Q: The binder covers a largely helical surface, bordered by loops, on a DNA-binding response regulator from unclassified Chloroflexota. The target sequence may be just one domain of that protein.

Target: MSKILLVEDDADILDLTAYVLRRERYIVIEARDGAQALRRWKTDRPDIIVLDLGLPSLDGFEVLRQIREEEEETPILVLTGRRDAKDLLRCFNLGTDDFLPKPFEFRELSVRIRAILRRAGKRHREEAEPRVQVEGLNLDPETYEVSWRGQSVRLTPTEFRILYLLATNAGHVVPASRLYTYVWGSEGGDANALRSHISHIRRKLEIDGSGPGKITSVPAVGYVLRPEAPSVPAAPAARVPAPEPTPLPIARPSLPAARLAPATVMLATSEATASSD

Starting minibinder: DEELDSAIEQGKEVLKEDIEDYKAQLQVVKEEGGKGAIKMAEEMREAIIYLKNLLKKMIKRQRASQ

Predicted complex (target, then binder):
């Protein structure tokens, strides 16, 4: 079962959210402040961190910064208020993998967590994606290693997948909807989030807005990694704006027998297993 | 407040459904009996109490925010 570190300083909301996530068959590790979050991250090694930034008593930006200074691998999903656009940009600049604006449906939280964990799991179980070489940029999807001009660079899983899709399509515009689907599993994405990840990639690889091998924004369409080759992408026939994604139906996950997880766990510990069928 | 109210409303619905499911399962365990049924029934009652207390907290929080 996947382990979630849930960081929320409101005890009642923490209890409620943890219950909902355990109902989805996650192991939930709870933290009510930054010190607990960092300690549990190191001790319990969660598969994903769900970090609520909405409360002033929790320095979520400092938690995020410290984790990313030590590693880029653990996915981080930020829960944030819609009125904190500056804080959102700060989170992406610090290396957040995704965000979920409040208010949100618990089902949407579950869908986002599942999508992030699936992407992280693909490093270990997906059929080998080919290595990509583009003008001194080398990408190894098996190890998530990146080298640029002979120097190794560490990217977050999200940053790597963005760059990988751009590099495999070098010279051709990749629509934003395709980036959202490939990276987050949903055509409905946040343009600010994508822009922040692109900015991080540019900074970490020292790719500026000049010269070959740059990432260029194509307004209202998407992004392109331009190699040194002189052929400006004539663009594939698919220069149309991505069709508006049909939102997934907002339906609660069915209540599986796993919804009884607390009772099921209790039943599993009972000596009264009559079913040695 | 808006985010709090949304989480509470969704949470109340989930808790109510789960309480009813535990009550239904408790009834099955009580009717079938068997060895270990006493321990299983006790654990289900404790779960129901926990969920009811959490539901009461959510209701109280919602009224305080109005």
């Amino acid at each position: 079962m996947s382990k979630i570190l849930l960081v929320e300083d409101d005890a009642d909301i923490l209890d409620l959210t943890a219950y909902v996530l355990r109902r989805e068959r996650y192991i939930v590790i709870e933290a009510r402040d930054g010190a607990q979050a960092l300690r549990r991250w190191k001790t319990d090694r969660p598969d994903i961190i769900v970090l609520d930034l909405g409360l002033p008593s929790l320095d979520g930006f400092e938690v995020l910064r410290q984790i990313r200074e030590e590693e880029e691998e653990t996915p981080i999903l930020v829960l944030t208020g819609r009125r904190d656009a500056k804080d959102l940009l700060r989170c992406f600049n610090l290396g957040t993998d995704d965000f979920l604006p409040k208010p949100f449906e618990f089902r949407e939280l579950s869908v986002r967590i599942r999508a992030i964990l699936r992407r992280a799991g693909k490093r270990h179980r997906e059929e080998a994606e080919p290595r990509v070489q583009v003008e001194g940029l080398n990408l190894d999807p098996e190890t998530y290693e990146v080298s640029w001009r002979g120097q190794s660079v560490r990217l977050t899983p999200t940053e790597f997948r963005i760059l990988y899709l751009l590099a495999t399509n070098a010279g051709h515009v990749v629509p934003a909807s395709r980036l959202y689907t490939y990276v987050w599993g949903s055509e409905g994405g946040d343009a600010n989030a994508l822009r922040s990840h692109i900015s991080h990639i540019r900074r970490k690889l020292e790719i500026d807005g000049s010269g070959p091998g740059k990432i260029t924004s194509v307004p209202a369409v998407g992004y392109v990694l331009r190699p040194e080759a002189p052929s400006v992408p004539a663009a594939p026939a698919a220069r149309v704006p991505a069709p508006e994604p049909t939102p997934l139906p907002i339906a609660r996950p069915s209540l599986p027998a796993a919804r009884l997880a607390p009772a099921t766990v209790m039943l599993a510990t009972s000596e009264a297993t009559a079913s040695s069928d | 407040d808006e985010e709090l109210d949304s989480a509470i409303e969704q949470g109340k619905e989930v808790l109510k459904e789960d309480i009813e499911d535990y009550k239904a399962q408790l009834q099955v365990v009580k009717e079938e009996g068997g060895k270990g049924a006493i321990k299983m029934a006790e654990e289900m009652r404790e779960a129901i109490i926990y969920l009811k207390n959490l539901l009461k907290k959510m209701i109280k929080r919602q009224r305080a925010s109005q």

How do they meet?

A: The binder's first helix runs past the target's Lys102, Phe106 and Arg23, while its second meets the target's Asp12, Leu16 and Tyr19. All structures and outcomes here are computed, and no measurement confirms whether binding rises or falls.

Q: The first round is Met58Ala, in the binder's second helix. Methionine rests against the target's Asp12 and Leu16. What happens?

A: It comes out behind the starting design in the prediction, so Met58 stays. The mutant has no reliable pose from which to read contacts. Alanine is probably too short to cover the target's Leu16 as methionine does.

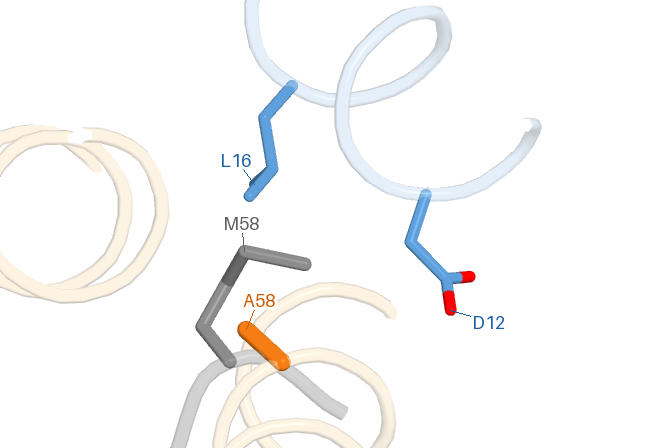
Met58Ala beside the target's Asp12 and Leu16, with the old side chain gray, the new one orange and target residues blue. The close-ups each come from a single predicted structure, whose polar contacts are dashed; the description keeps to bonds found in a majority of the models.

Q: Next is Ala7Leu, in the first helix, where alanine only grazes the target's Leu16 and Phe106.

A: The prediction puts it ahead, and it becomes the running best. Leucine packs against the target's Phe104 and Phe106, while the pose shifts and the binder's Tyr22 leaves the target's Pro262. The larger nonpolar side chain likely fills space beside the aromatic rings.

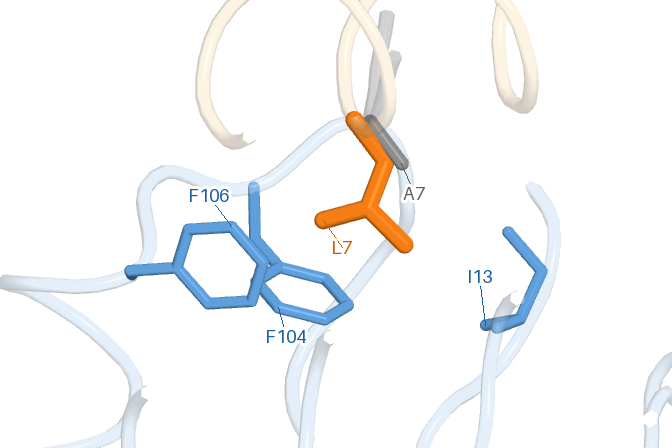
Ala7Leu with the target's Ile13, Phe104 and Phe106.

Q: What about Val14Ile, further along that helix? Valine leans on the target's Arg23.

A: This comes out ahead in the prediction and joins Leu7 in the running best. Isoleucine still meets the target's Arg23. As the pose adjusts, the binder's Leu54 gains the target's Tyr19, and the binder's Leu15 loses the target's Leu16. The extra carbon may improve the fit against arginine's hydrocarbon stem.

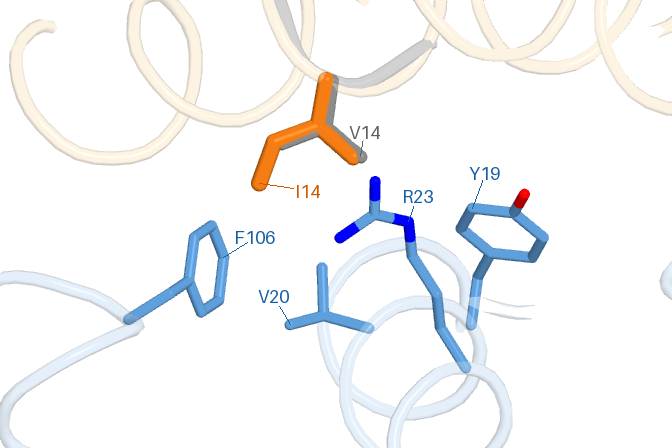
Val14Ile near the target's Tyr19, Val20, Arg23 and Phe106, with the old binder overlaid on the new pose.

Q: Leu51Ile changes a second-helix residue that lies against the target's Tyr19. How does it fare?

A: It comes out far ahead in the prediction, and the running best now carries Leu7, Ile14 and Ile51. The binder takes a different pose, with isoleucine touching both Leu16 and Tyr19 of the target. Leucine and isoleucine are the same size, so branching nearer the backbone probably suits the shape of this hydrophobic patch.

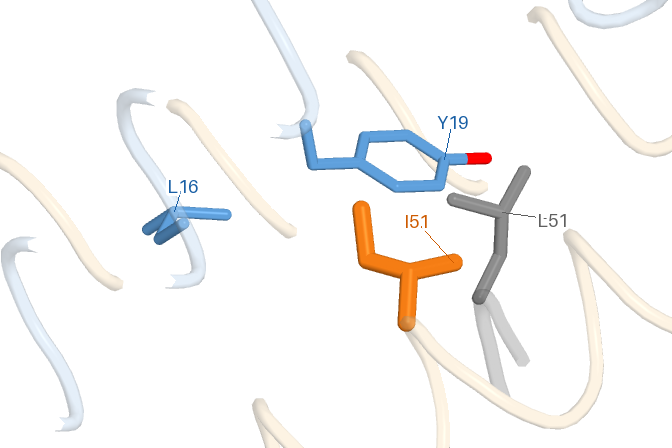
Leu51Ile with the target's Leu16 and Tyr19, the old binder overlaid on the new pose.

Q: And Ile48Ser, a helical turn away? Isoleucine just brushes the target's Tyr19.

A: The prediction is about level with the running best, so Ile48 remains. The pose shifts, and serine brushes the same tyrosine. So marginal a contact seems not to need hydrophobic bulk.

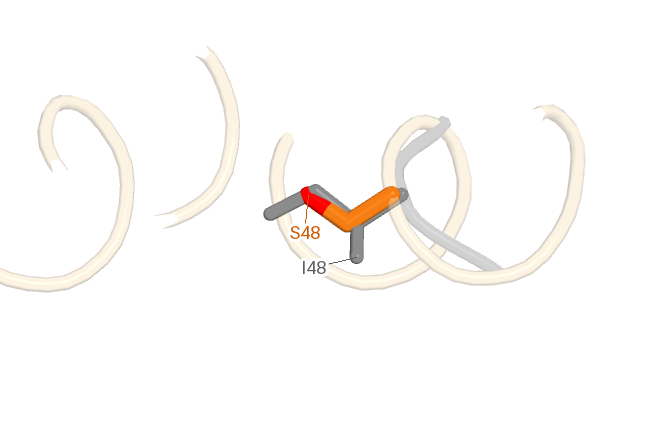
Ile48Ser with the old binder overlaid on the new pose and no target residue near enough to draw.

Q: Then comes Leu7Ile. In the running best, leucine nestles against the target's Ile13, Phe104 and Phe106.

A: The two roughly tie in the prediction, and leucine is kept. In a shifted pose, isoleucine retains the target's Phe106 but trades Ile13 and Phe104 for Leu16. This site apparently rewards more nonpolar bulk than alanine offers while accepting either branching pattern.

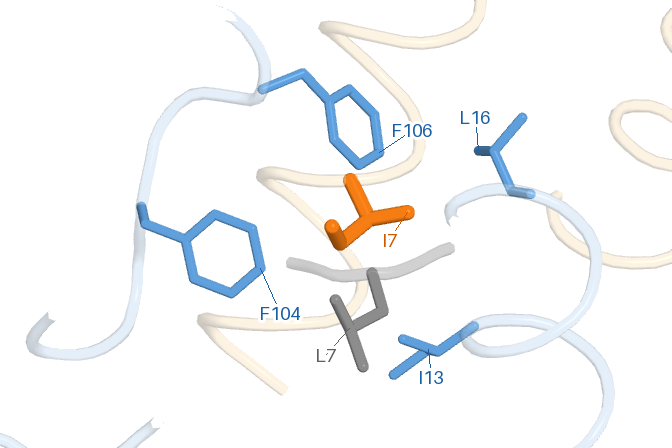
Leu7Ile among the target's Ile13, Leu16, Phe104 and Phe106.

Q: What does Leu54Tyr do? This second-helix leucine sits against the target's Asp12, Asp15 and Leu16.

A: It falls far behind in the prediction and is dropped. Tyrosine touches the target's Asp15 and Tyr19, giving up Asp12 and Leu16. With the shift, the binder's Tyr50 loses the target's Tyr19, and the binder's Val28 reaches the target's Ser196. The ring may be too bulky to sit where leucine does.

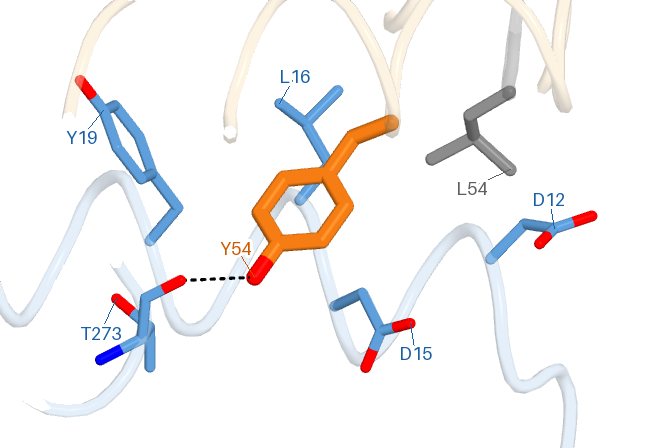
Leu54Tyr with the target's Asp12, Asp15, Leu16 and Tyr19.

Q: Next door is Leu55Arg, where leucine has no lasting contact with the target.

A: The mutant comes out far behind in the prediction, so Leu55 stays. Arginine has no lasting contact either, yet the pose is different. Contacts don't explain this, though leucine may support packing between the binder's own helices, which a charged side chain could disturb.

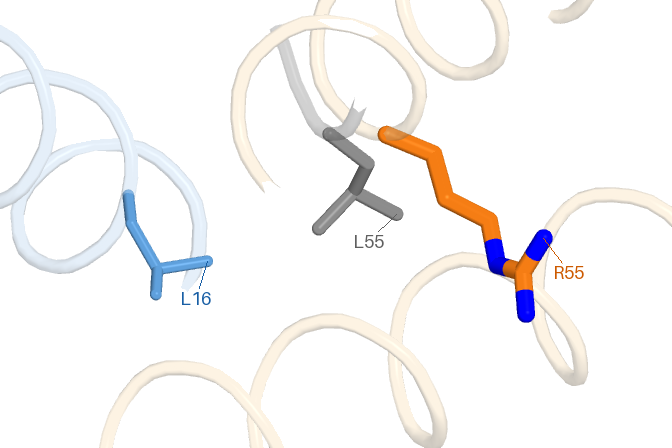
Leu55Arg near the target's Leu16.

Q: How about Met40Ile, early in the second helix? Methionine makes no consistent target contact.

A: It is neither ahead nor behind in the prediction, and methionine is retained. The pose shifts and isoleucine meets the target's Asn192 and Ala193. These lie outside the main patch, and touching them appears to add little.

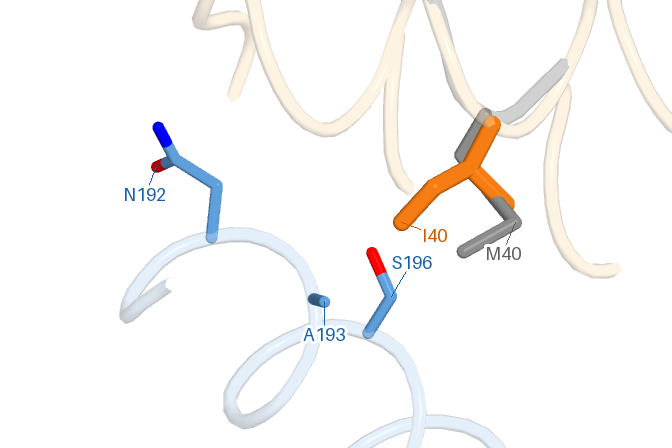
Met40Ile with the target's Asn192, Ala193 and Ser196, the old binder overlaid on the new pose.

Q: Gly11Ala is in the first helix, where glycine makes only faint contact with the target's Leu16. What follows?

A: The prediction places it behind, and glycine stays. Alanine packs on the target's Leu16, but the pose shifts. The binder's Leu7, Ile51 and Lys57 lose the target's Phe104, Leu16 and Asp12 respectively, while its Val28 and Met40 gain the target's Ser196 and Ala193. Although alanine generally favors helices, its methyl group may act as a wedge here.

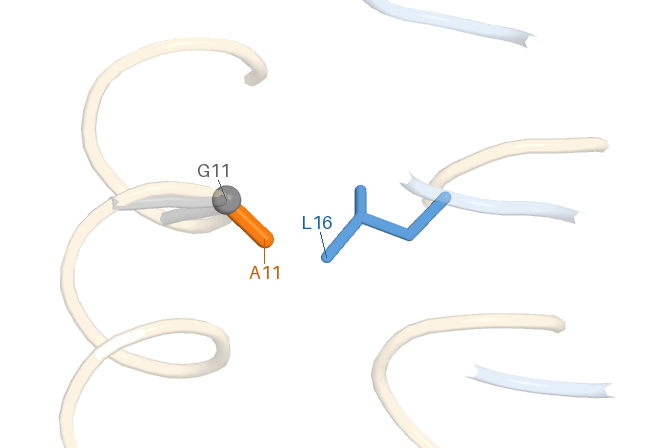
Gly11Ala beside the target's Leu16, with the old binder overlaid on the new pose.

Q: Consider Glu3Asp, near the binder's N-terminus. Glutamate packs and forms a salt bridge with the target's Lys102, but also lies near the target's acidic Glu8 and Asp52.

A: The prediction hardly changes, so Glu3 remains. In a shifted pose, the shorter aspartate only skims the target's Lys102 and Pro103. Losing the salt bridge may be offset by escaping the like charges.

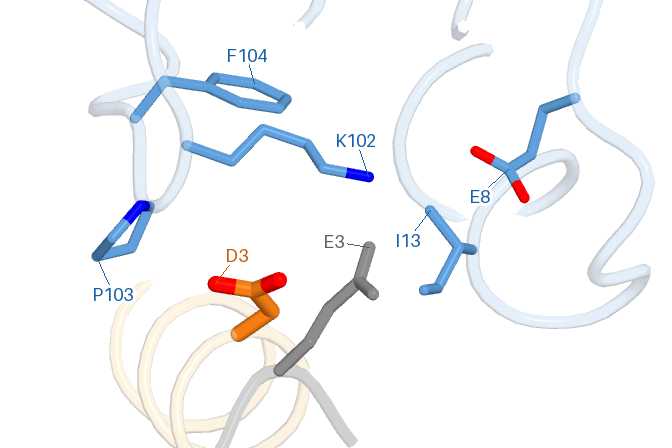
Glu3Asp with the target's Glu8, Lys102, Pro103 and Phe104.

Q: What of Ile51Tyr? Isoleucine rests on the target's Leu16 and Tyr19.

A: It lands far behind in the prediction, and Ile51 is kept. Tyrosine holds the target's Tyr19 but loses Leu16. The pose shifts, the binder's Tyr50 leaves the target's Tyr19, and the binder's Ala24 and Val28 meet the target's His200 and Ser196. Like leucine at this position, tyrosine misses Leu16, suggesting that a compact shape reaching both target residues matters.

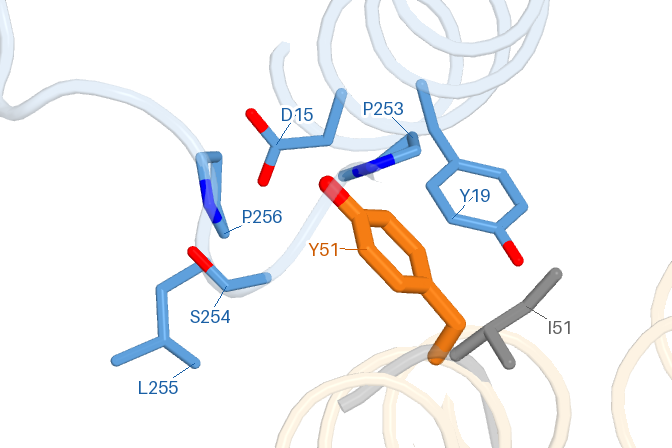
Ile51Tyr with the target's Asp15, Tyr19 and Pro253 through Pro256, the old binder overlaid on the new pose.

Q: Glu3Asn removes the charge that pairs with the target's Lys102 and sits near its Glu8 and Asp52. What is the result?

A: It comes out about even in the prediction, leaving the running best unchanged. Asparagine packs against the target's Lys102 and Pro103 in a shifted pose. As with aspartate, attraction and repulsion disappear together, so the salt bridge seems to bring little net benefit.

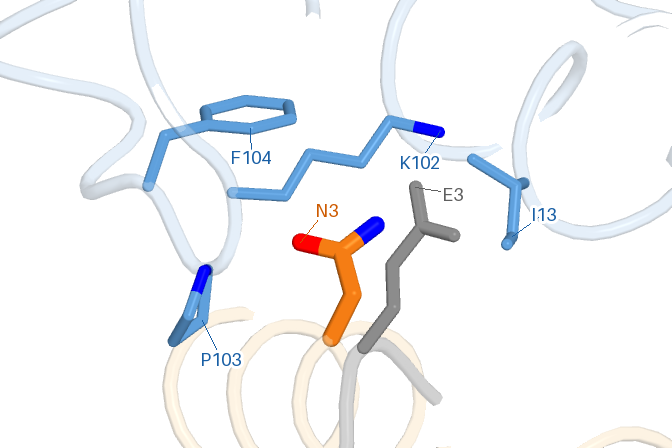
Glu3Asn with the target's Ile13, Lys102, Pro103 and Phe104, the old binder overlaid on the new pose.

Q: Glu43Lys reverses a charge in the second helix, where glutamate now scarcely reaches the target's Thr264.

A: The prediction shows no real difference, and Glu43 stays. The pose shifts and lysine finds no stable partner on the target. This position is probably too peripheral for its charge to matter.

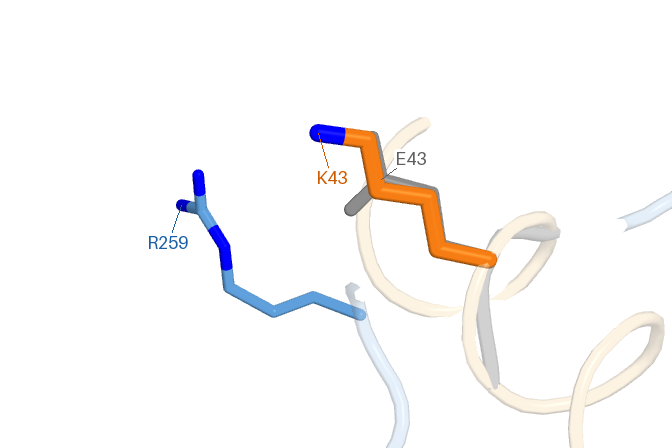
Glu43Lys near the target's Arg259, with the old binder overlaid on the new pose.

Q: And Val28Glu, late in the first helix? Valine has no persistent target contact.

A: That comes out behind in the prediction, so valine remains. Glutamate also lacks a persistent contact, and the binder adopts a different pose. The contacts offer no explanation.

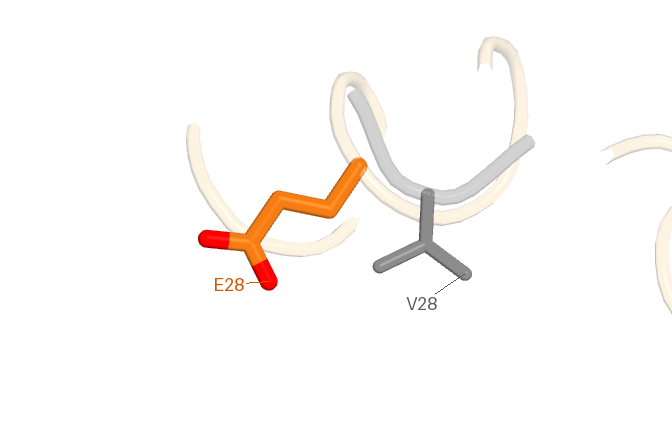
Val28Glu with the old binder overlaid on the new pose and no target residue within drawing range.

Q: What happens with Leu54Glu, replacing the leucine that meets the target's Asp12, Asp15 and Leu16?

A: The prediction puts it far behind, and Leu54 is retained. In a different pose, glutamate loses that packing and brings a negative charge close to the target's Asp15. Repulsion likely contributes, but neutral tyrosine also fares poorly, so losing leucine's close nonpolar fit may be the shared cause.

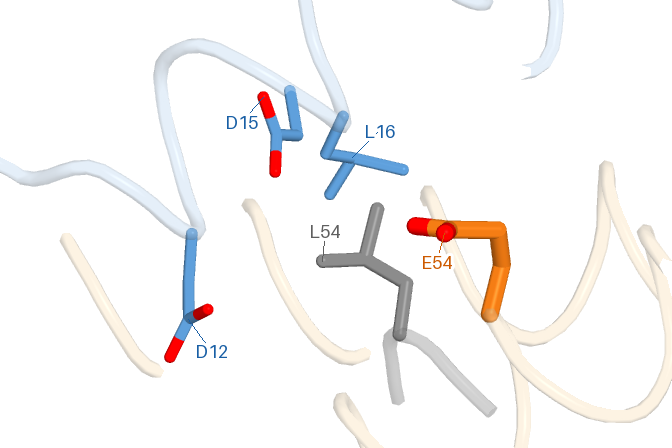
Leu54Glu with the target's Asp12, Asp15 and Leu16.

Q: How does Glu2Asp fare? At the binder's tip, glutamate lightly touches the target's Pro103.

A: It comes out level in the prediction and is not carried forward. The pose shifts and aspartate makes no sustained contact, suggesting that the original touch contributes little.

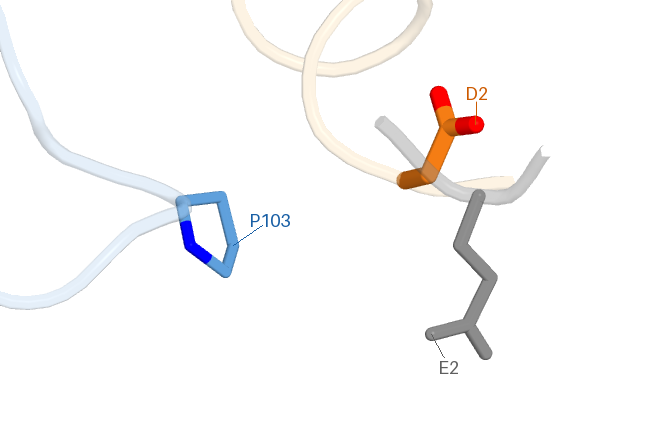
Glu2Asp near the target's Pro103.

Q: Which design is best overall?

A: The one combining Ala7Leu, Val14Ile and Leu51Ile. It comes out far ahead of the start in the prediction, with a confidently modelled interface.

Final design: DEELDSLIEQGKEILKEDIEDYKAQLQVVKEEGGKGAIKMAEEMREAIIYIKNLLKKMIKRQRASQ

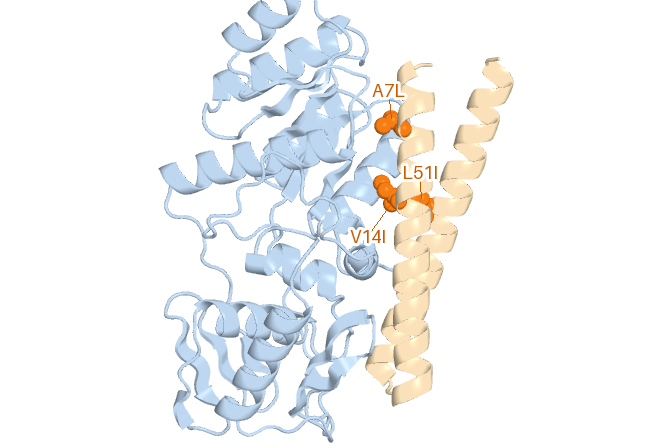
The final complex, with the target pale blue, the binder pale orange and side chains that differ from the start as orange spheres.

Q: What does this target want from a binder?

A: The predictions favor closely fitted nonpolar side chains. On the binder's first helix, that means leucine or isoleucine at position 7 by the target's Phe106, isoleucine at 14 against the target's Val20, Arg23 and Phe106, and glycine at 11. On the second, they favor Ile51, Leu54 and Met58 around the target's Leu16, with Ile51 and Tyr50 also meeting the target's Tyr19.

Polar contacts surround this patch in the model, though no round tests the following ones. The binder's Gln10 hydrogen-bonds to the backbone of the target's Phe104 and Phe106. The binder's Glu17 pairs with the target's Arg23 and Arg259, and the binder's Asp18 with the target's Arg23 and Tyr19. The binder's Lys57 and Arg61 form salt bridges with the target's Asp12, with Arg61 also reaching its Asp10.

Binder positions 2, 3, 40, 43 and 48 tolerate the mutations tried. The predictions disfavor tyrosine at 51 or 54, glutamate at 54, and alanine at 11 or 58. They also disfavor Leu55Arg and Val28Glu, so a position without steady target contact is not automatically free to take a charge.